Designing a small helical binder for a threonyl-tRNA synthetase

The site poses a problem of mixed chemistry: its strands present nonpolar and aromatic side chains, while the loops and helix around them carry polar and charged groups. A binder has to cover the first without leaving the second buried and unpaired. The target is threonyl-tRNA synthetase from Methylobacteriaceae, possibly a single domain of it, and the binder is a 71-residue miniprotein with three helices. Nothing here was measured: every structure and outcome comes from structure prediction.

Target sequence: SMADREANITALFYFHGQPPASGPDTQQVVLEICRDEGLQQVIWVSRNFPEAELPARYEPIYQEGVRRHGEPVKDSRSEIVVWPGGHTLLAIRSVEGGRKRLIMIAIGDQYEKCSAAHEADVGHPATVHTSALLEATSP

Starting binder: MATPAERVLADAILDIIESNGPEFGRLLIAFARRPMTDRQIEVVIEGMEERNLPIHREPIRELREILEERR

The two are predicted to dock like this:
Amino acid sequence: SMADREANITALFYFHGQPPASGPDTQQVVLEICRDEGLQQVIWVSRNFPEAELPARYEPIYQEGVRRHGEPVKDSRSEIVVWPGGHTLLAIRSVEGGRKRLIMIAIGDQYEKCSAAHEADVGHPATVHTSALLEATSP
Amino acid sequence: MATPAERVLADAILDIIESNGPEFGRLLIAFARRPMTDRQIEVVIEGMEERNLPIHREPIRELREILEERR
């Protein structure tokens, strides 16, 4: 395949290996950066929560999305909400031990173009793609 | 005026900085130094100014310096 020294998408990962006891709810942040279009996707992944704790962690995030963007389209089967325009989504995902986690994704206007160019250049999708990330986990 | 897509990307960055503290802000600025466009940096600065929180004051200065270096 035709590979530049950098692909069309560069993903930068930030992990808290172990979240501080009194620190943020963040487990992972992924920044997906397109060579020509700049930053086009920000993915925030929470730490794992006991299911009983999840509503208290989810509700403020959901209500802020409503305040900023209005009512989302909800898919109760997948537990994904998507705000108007498709640039913001929030998902609940199951992890081991009956725990849950939250995933929030911000998507730029040029992400699909950049992702398609990346795939054309390297012969496979970027390592982290919005739909693959959400489909690889379950509600 | 920032488009909805530009605003949501900037807001995601700002929310993460506010939730994780100034250490994360410094790391994001370092990583964003080359990959972010001038326009994206400007929208982040605008958001920081609108939110007017102490955690953003130093990052605003640093981001403006990045823009000046690029001119």
């Amino acid at each position: 395949s035709m590979a530049d020294r950098e692909a069309n998408i560069t993903a930068l990962f930030y992990f808290h290996g172990q979240p501080p006891a009194s620190g943020p709810d963040t487990q992972q942040v992924v920044l997906e950066i397109c060579r020509d279009e700049g930053l086009q996707q920000v993915i925030w992944v929470s730490r794992n929560f006991p299911e009983a704790e999840l509503p208290a962690r989810y509700e403020p995030i959901y209500q802020e999305g409503v305040r900023r963007h209005g009512e989302p389209v909800k898919d109760s089967r997948s537990e994904i909400v998507v705000w108007p325009g498709g640039h913001t989504l929030l998902a609940i995902r199951s992890v081991e031990g009956g725990r849950k986690r939250l995933i929030m994704i911000a998507i730029g206007d040029q992400y699909e173009k950049c992702s398609a160019a990346h795939e054309a250049d390297v012969g496979h999708p970027a390592t982290v793609h919005t739909s693959a990330l959400l489909e690889a986990t379950s509600p | 005026m920032a488009t909805p897509a530009e605003r949501v990307l900037a807001d995601a960055i700002l929310d993460i900085i506010e939730s994780n503290g100034p250490e994360f802000g410094r790391l994001l600025i370092a990583f964003a130094r080359r990959p972010m466009t001038d326009r994206q940096i400007e929208v982040v600065i605008e958001g920081m100014e609108e939110r007017n929180l102490p955690i953003h004051r130093e990052p605003i200065r640093e981001l403006r310096e990045i823009l000046e270096e690029r001119r």

Mutations always refer to the binder. Each round is compared with the parent sequence, the best design up to that point.

Round 1 makes Arg51Gln in helix 3, where the arginine lies close to the like charge of target Arg68. Predicted binding is sharply reduced, and the model can no longer place the binder with confidence. Removing an apparent repulsion ought to help, so the contacts do not explain this. Arg51 stays.

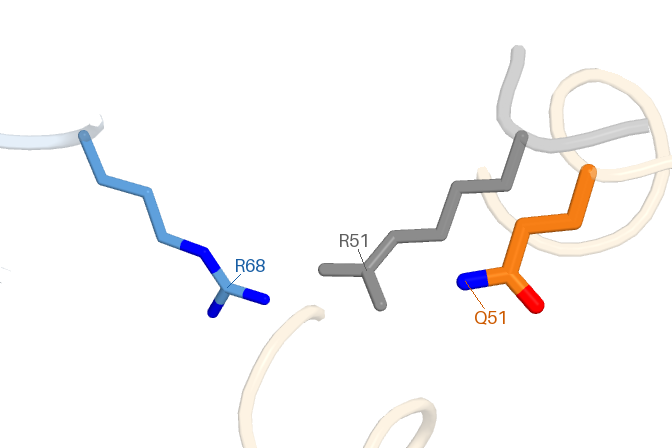
Arg51Gln beside target Arg68, with the old side chain in gray, the new one in orange and target residues in blue. Only one of the repeated predictions is pictured each time, with dashes for its possible hydrogen bonds; some don't hold up in repeat predictions, and the text doesn't count them.

Round 2 makes Ala5Gly in helix 1, where the methyl group rests against target His87, Gly108 and Asp109. The modelled interface improves. The backbone of Gly5 now hydrogen bonds to target Asp109, as does binder Thr3, probably because losing the methyl lets the start of the helix approach this loop. Gly5 joins the parent sequence.

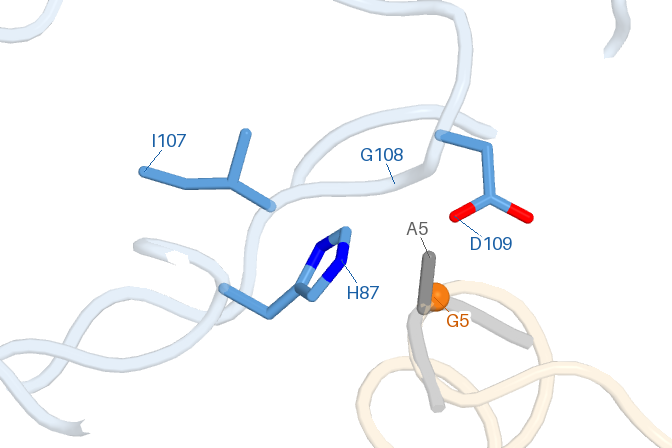
Ala5Gly with target His87, Ile107, Gly108 and Asp109.

Round 3 combines Leu9Glu and Gln40Glu. Leu9, in helix 1, sits against target Gln40, Gln41, Ala106 and Gly108; the binder's own Gln40, in helix 3, lies on target Gly38 and Leu39 and hydrogen bonds to the latter's backbone. The pair is predicted to be severely damaging and is dropped. No reliable pose emerges. Burying a carboxylate or losing the amide's hydrogen bond donor could each be responsible.

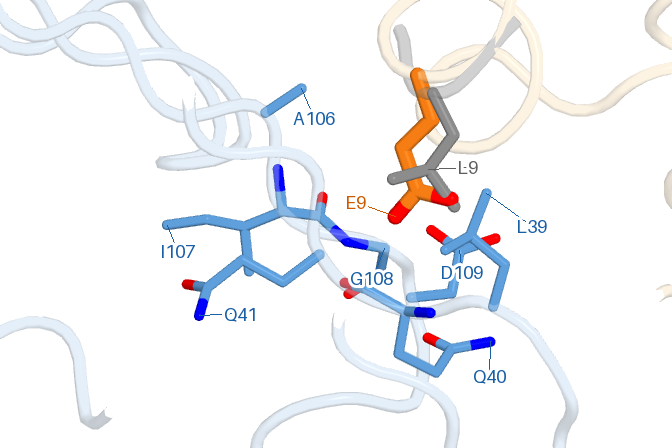
Leu9Glu laid onto the parent's pose, with target Leu39 to Gln41 and Ala106 to Asp109.

Round 4 pairs Leu27Asn, at a helix 2 residue touching target Tyr14, with Arg51Val, next to target Arg68. The modelled interface deteriorates badly, and neither is kept. Asn27 still meets the tyrosine, but Val51 finds no stable partner, and binder Asp11 and Asn20 lose hold of target Arg68 and Thr26, respectively. Given round 1, losing the arginine may be enough, though the asparagine could contribute.

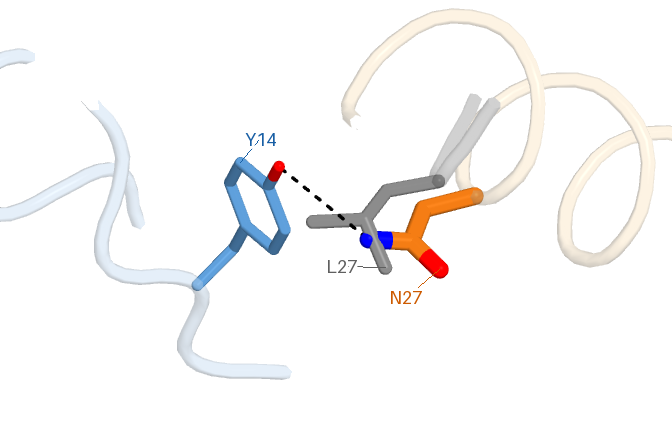
Leu27Asn with target Tyr14.

In round 5, Asp15Leu replaces the helix 1 residue that forms a salt bridge with target Arg68. Predicted binding is reduced, so Asp15 remains. The leucine reaches target Ile61 and Met104, while binder Asp11 takes over the bridge and binder Arg51 pairs with target Glu64. These new contacts apparently do not repay the loss of the original ion pair.

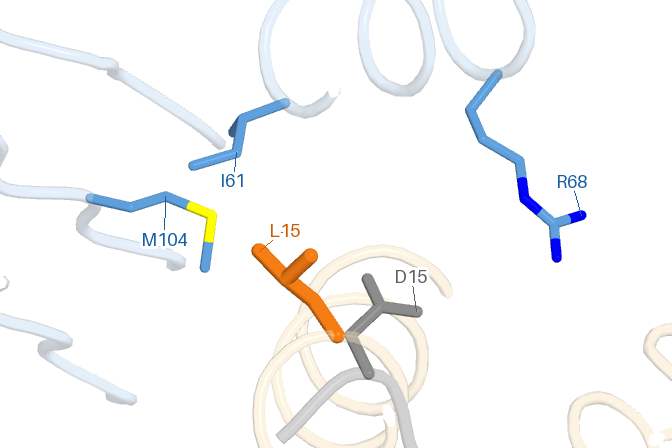
Asp15Leu with target Ile61, Arg68 and Met104.

Round 6 brings Asp11Gly and Ile16Phe, both in helix 1. The aspartate leans on target Arg68, and the isoleucine on target Val29 and Trp44. Together they are predicted to be damaging and are set aside. Gly11 hardly reaches the arginine, while Phe16 keeps both partners and adds target Val42. Glycine may loosen the middle of the helix, or the ring may be too bulky; this round cannot distinguish them.

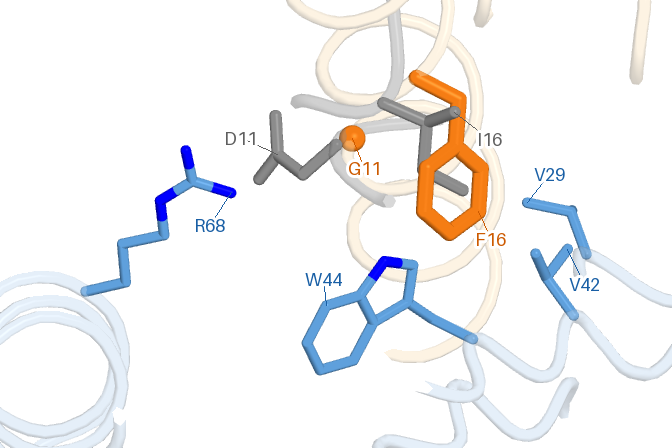
Ile16Phe and Asp11Gly with target Val29, Val42, Trp44 and Arg68.

Round 7 tries Leu9Phe, changing the side chain lodged among target Gln40, Gln41, Ala106 and Gly108. Predicted binding is greatly reduced, with no trustworthy placement of the binder, and Leu9 is retained. Phenylalanine is also nonpolar, so the space probably selects for size and shape as well.

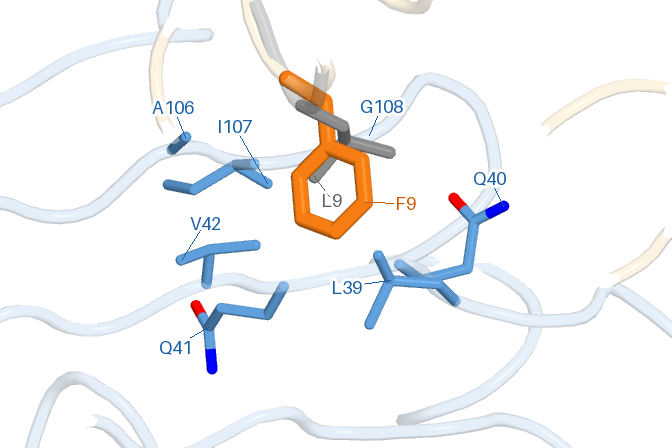
Leu9Phe laid onto the parent's pose, with target Leu39 to Val42 and Ala106 to Gly108.

Round 8 makes Asn20Ile in helix 1, where the amide hydrogen bonds to target His16 and Thr26. Predicted binding is essentially unchanged, and the parent sequence stands. Ile20 lies against those same residues and target Tyr14, which also gains a hydrogen bond from binder Glu23. The new contacts seem to offset the lost polar ones.

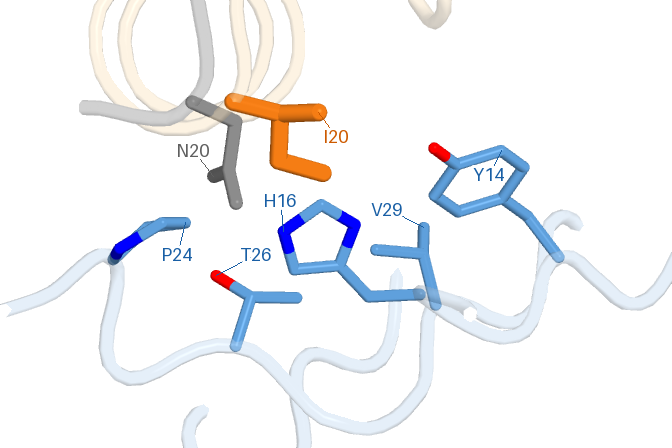
Asn20Ile with target Tyr14, His16, Pro24, Thr26 and Val29.

In round 9, Val8Ala shortens a helix 1 side chain that contacts target His87 and Ala106. It is predicted to be tolerated but is not adopted. Ala8 keeps only the histidine, while binder Leu9 picks up target Ile107, suggesting that a small adjustment makes up for the missing bulk.

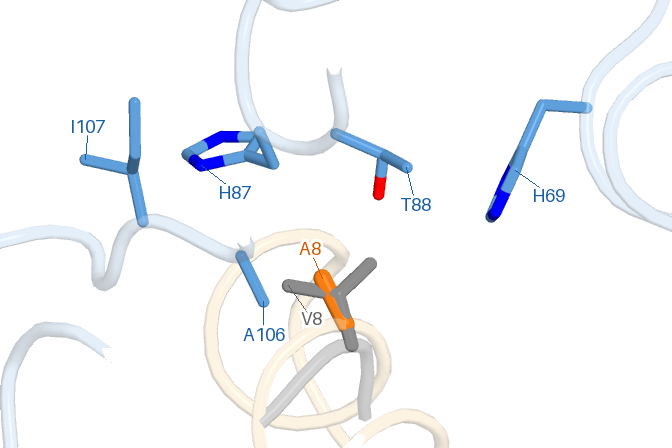
Val8Ala with target His69, His87, Thr88, Ala106 and Ile107.

Round 10 makes Phe31Leu in helix 2, where the ring rests on target Leu12 and Leu31. This is predicted to be advantageous, and it enters the parent sequence. The new leucine keeps target Leu31, which binder Leu27 now contacts in place of target Tyr14, and binder Asn20 packs less against target Thr26. The smaller side chain may let helix 2 settle better on the strands, since added contact alone does not account for the gain.

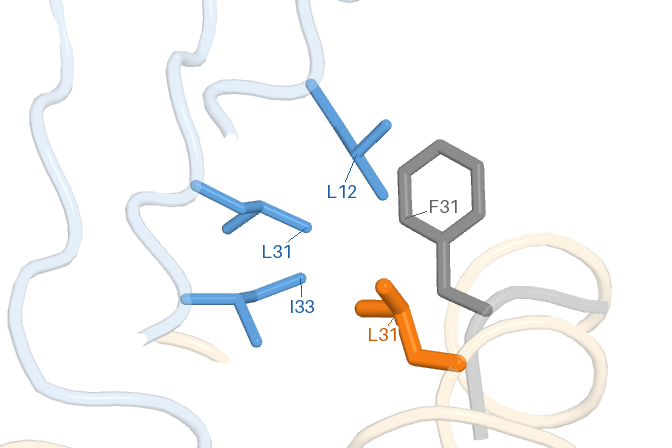
Phe31Leu with target Leu12, Leu31 and Ile33.

Round 11 combines Asp11Thr, beside target Arg68, with Thr37Lys, in a binder loop that only grazes target Glu37 and Gly38. The modelled interface holds about level, and neither is carried forward. Thr11 still touches the arginine; Lys37 lies along the target loop and hydrogen bonds to the backbone of its Asp36. Such peripheral contacts may be too exposed to add much.

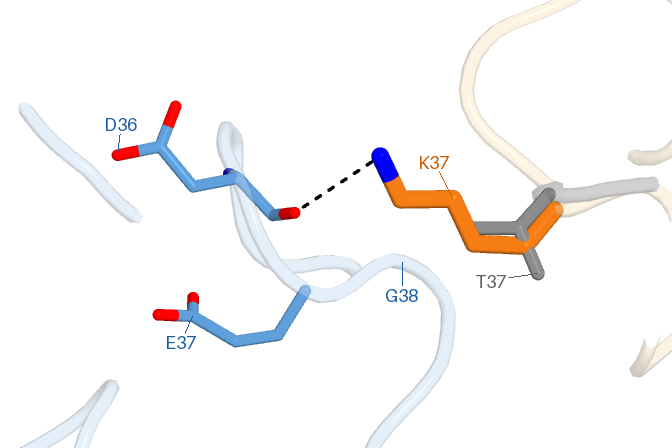
Thr37Lys with target Asp36, Glu37 and Gly38.

Round 12 tests Arg51Lys, again at the position near target Arg68. The modelled interface deteriorates, and the arginine is kept. Lys51 has the same like-charge neighbor. As the uncharged replacements fared worse still, positive charge may help here and the guanidinium group more so, but the contacts do not show why.

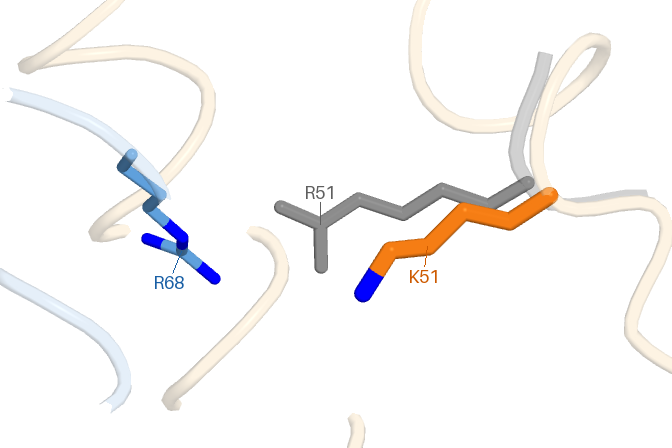
Arg51Lys with target Arg68.

Round 13 introduces Val8Thr, where the valine meets target His87 and Ala106. Predicted binding is about the same, so Val8 stays. The similarly shaped threonine preserves both contacts and hydrogen bonds to target Thr88. That bond may only repay the cost of burying a hydroxyl, and binder Glu6 also comes near the like charge of target Asp109.

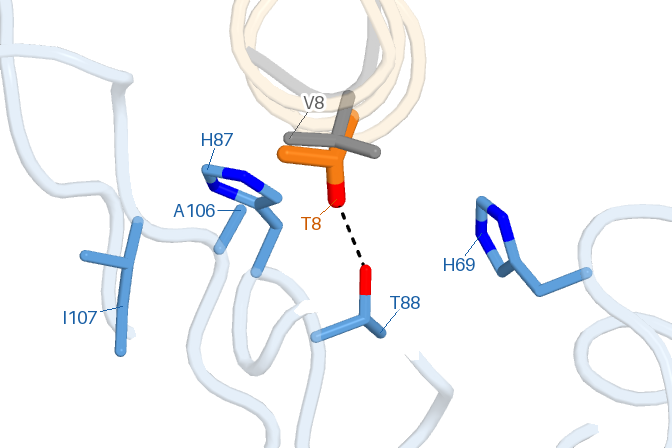
Val8Thr with target His69, His87, Thr88, Ala106 and Ile107.

In round 14, Thr3His replaces the loop residue that hydrogen bonds to target Asp109. The model predicts it is tolerated, without displacing the parent sequence. His3 scarcely touches the aspartate, and binder Glu6 again approaches it. The threonine's bond thus looks dispensable, and is probably not the main source of the gain in round 2.

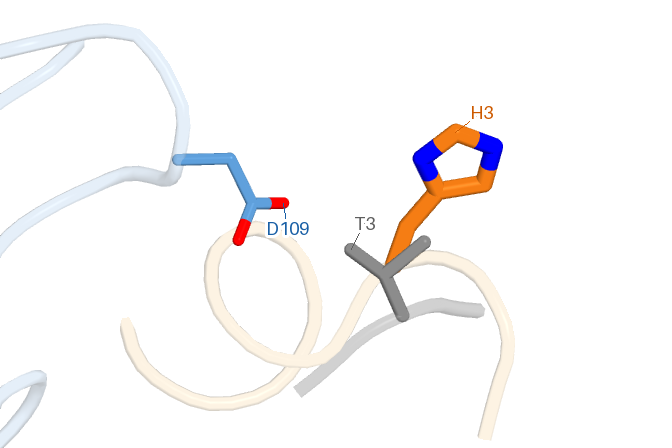
Thr3His with target Asp109.

Round 15 makes Phe24Leu and Pro35Gly in helix 2. The phenylalanine contacts target Tyr14 and Val29, and the proline target Ile33. Predicted binding is greatly improved, and both join the parent sequence. Leu24 keeps only the tyrosine, while Gly35 forms a backbone-to-backbone hydrogen bond with target Leu39. Binder Leu9, Ile13 and Leu31 gain contact with target Leu39, Val42 and Ile33, respectively. Glycine offers an amide hydrogen and a flexibility that proline lacks, which could seat the binder more closely, though the two mutations are not separated here.

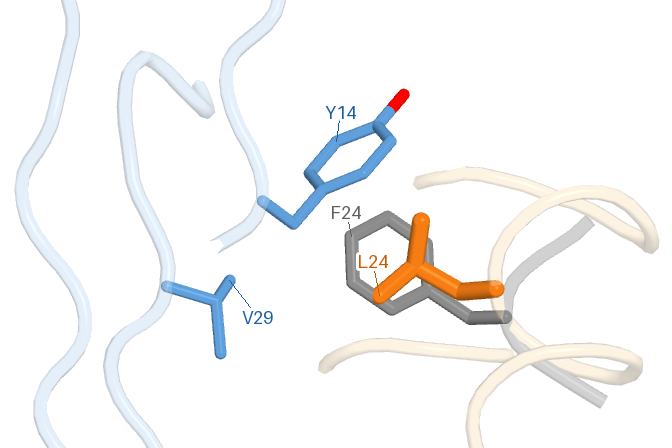
Phe24Leu with target Tyr14 and Val29.

Round 16 pairs Asn20His with Leu24Phe; the asparagine hydrogen bonds to target Thr26, and the leucine touches target Tyr14. Predicted binding is effectively unchanged, and neither is taken up. His20 keeps the bond and adds target Pro24, Phe24 stays on the tyrosine, and binder Asp11 leaves target Arg68. That phenylalanine can return points to Gly35 as the main contributor in round 15, unless His20 masks a loss.

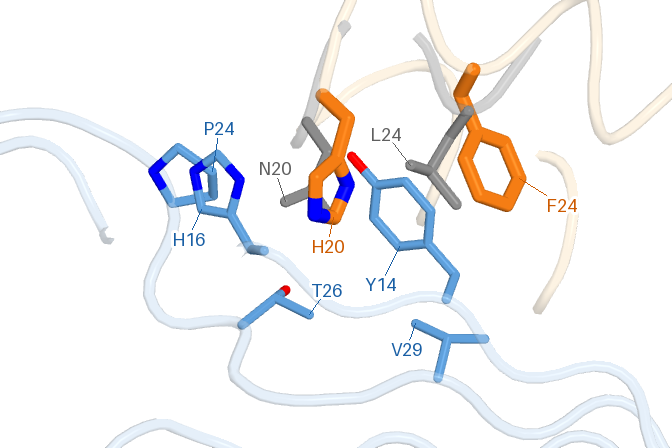
Asn20His and Leu24Phe with target Tyr14, His16, Pro24, Thr26 and Val29.

Round 17 makes Leu9Asp, at a leucine now surrounded by target Leu39, Gln40, Gln41, Ala106 and Gly108. It is predicted to be very damaging and is discarded. The model again finds no dependable binding mode. Aspartate would bury a charge and underfill the space, consistent with a site that needs both leucine's shape and its nonpolar character.

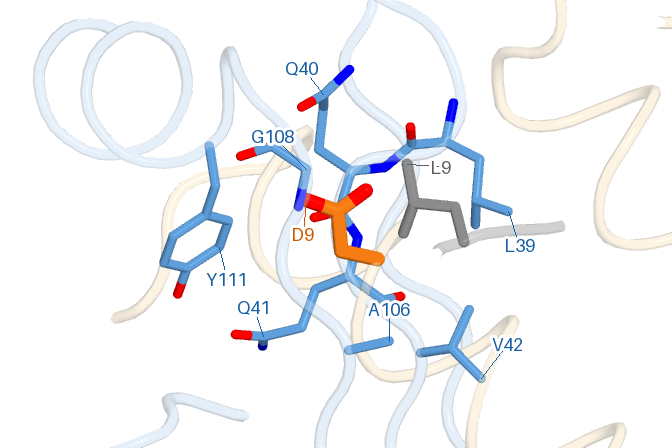
Leu9Asp laid onto the parent's pose, with target Leu39 to Val42, Ala106, Gly108 and Tyr111.

Round 18 combines Asn20Ile, removing the hydrogen bond to target Thr26, with Leu31Met, at a side chain resting on target Leu31, Ile33 and Leu39. The modelled interface neither improves nor deteriorates appreciably, and the parent sequence is retained. Ile20 contacts target Tyr14 and Thr26, and Met31 turns to that tyrosine too. Binder Leu28 and Met36 take up target Leu31 and Leu39, respectively, so neighbors seem able to cover the vacated patch.

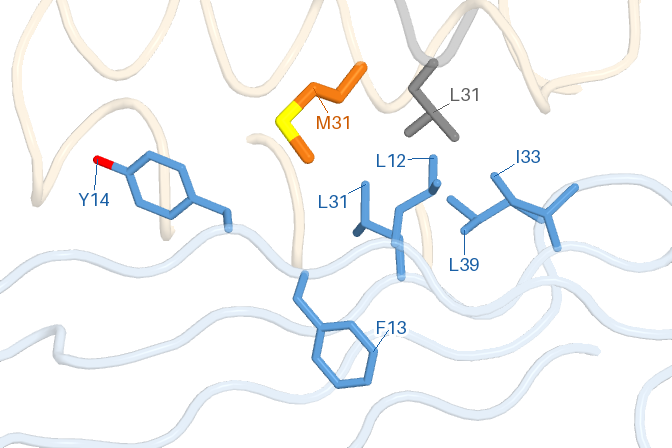
Leu31Met with target Leu12, Phe13, Tyr14, Leu31, Ile33 and Leu39.

The best design is the one from round 15, carrying Ala5Gly, Phe24Leu, Phe31Leu and Pro35Gly. Its interface is modelled with confidence, and its predicted binding is much improved over the start.

Final binder: MATPGERVLADAILDIIESNGPELGRLLIALARRGMTDRQIEVVIEGMEERNLPIHREPIRELREILEERR

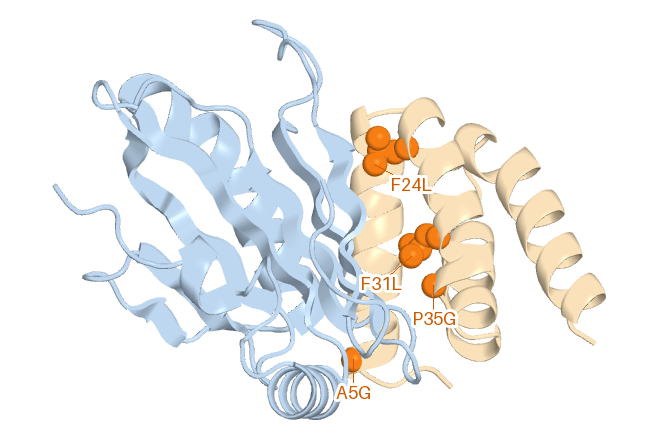
The final complex, with the target pale blue, the binder pale orange and side chains that differ from the start as orange spheres.

The predictions favor a binder that lays aliphatic side chains on the target's strands and brings its backbone close to the loops. Binder position 9 prefers leucine, with acidic or aromatic replacements best avoided. Ala12, Ile13 and Ile16 extend that surface over target Val29, Leu39, Val42 and Trp44, and binder Gln40 bonds to the target backbone, though none was changed alone. Position 31 does better with leucine than phenylalanine, and methionine appears acceptable. Glycine is favored at position 5, beside target Asp109, and probably at 35, beside target Leu39.

Near target Arg68, the predictions favor keeping binder Asp15 for its salt bridge and binder Arg51 despite the apparent repulsion. Binder positions 3, 8 and 20 accept the alternatives tried, as do 11, 24 and 37 in certain pairings, but new contacts at these positions bring no clear predicted gain.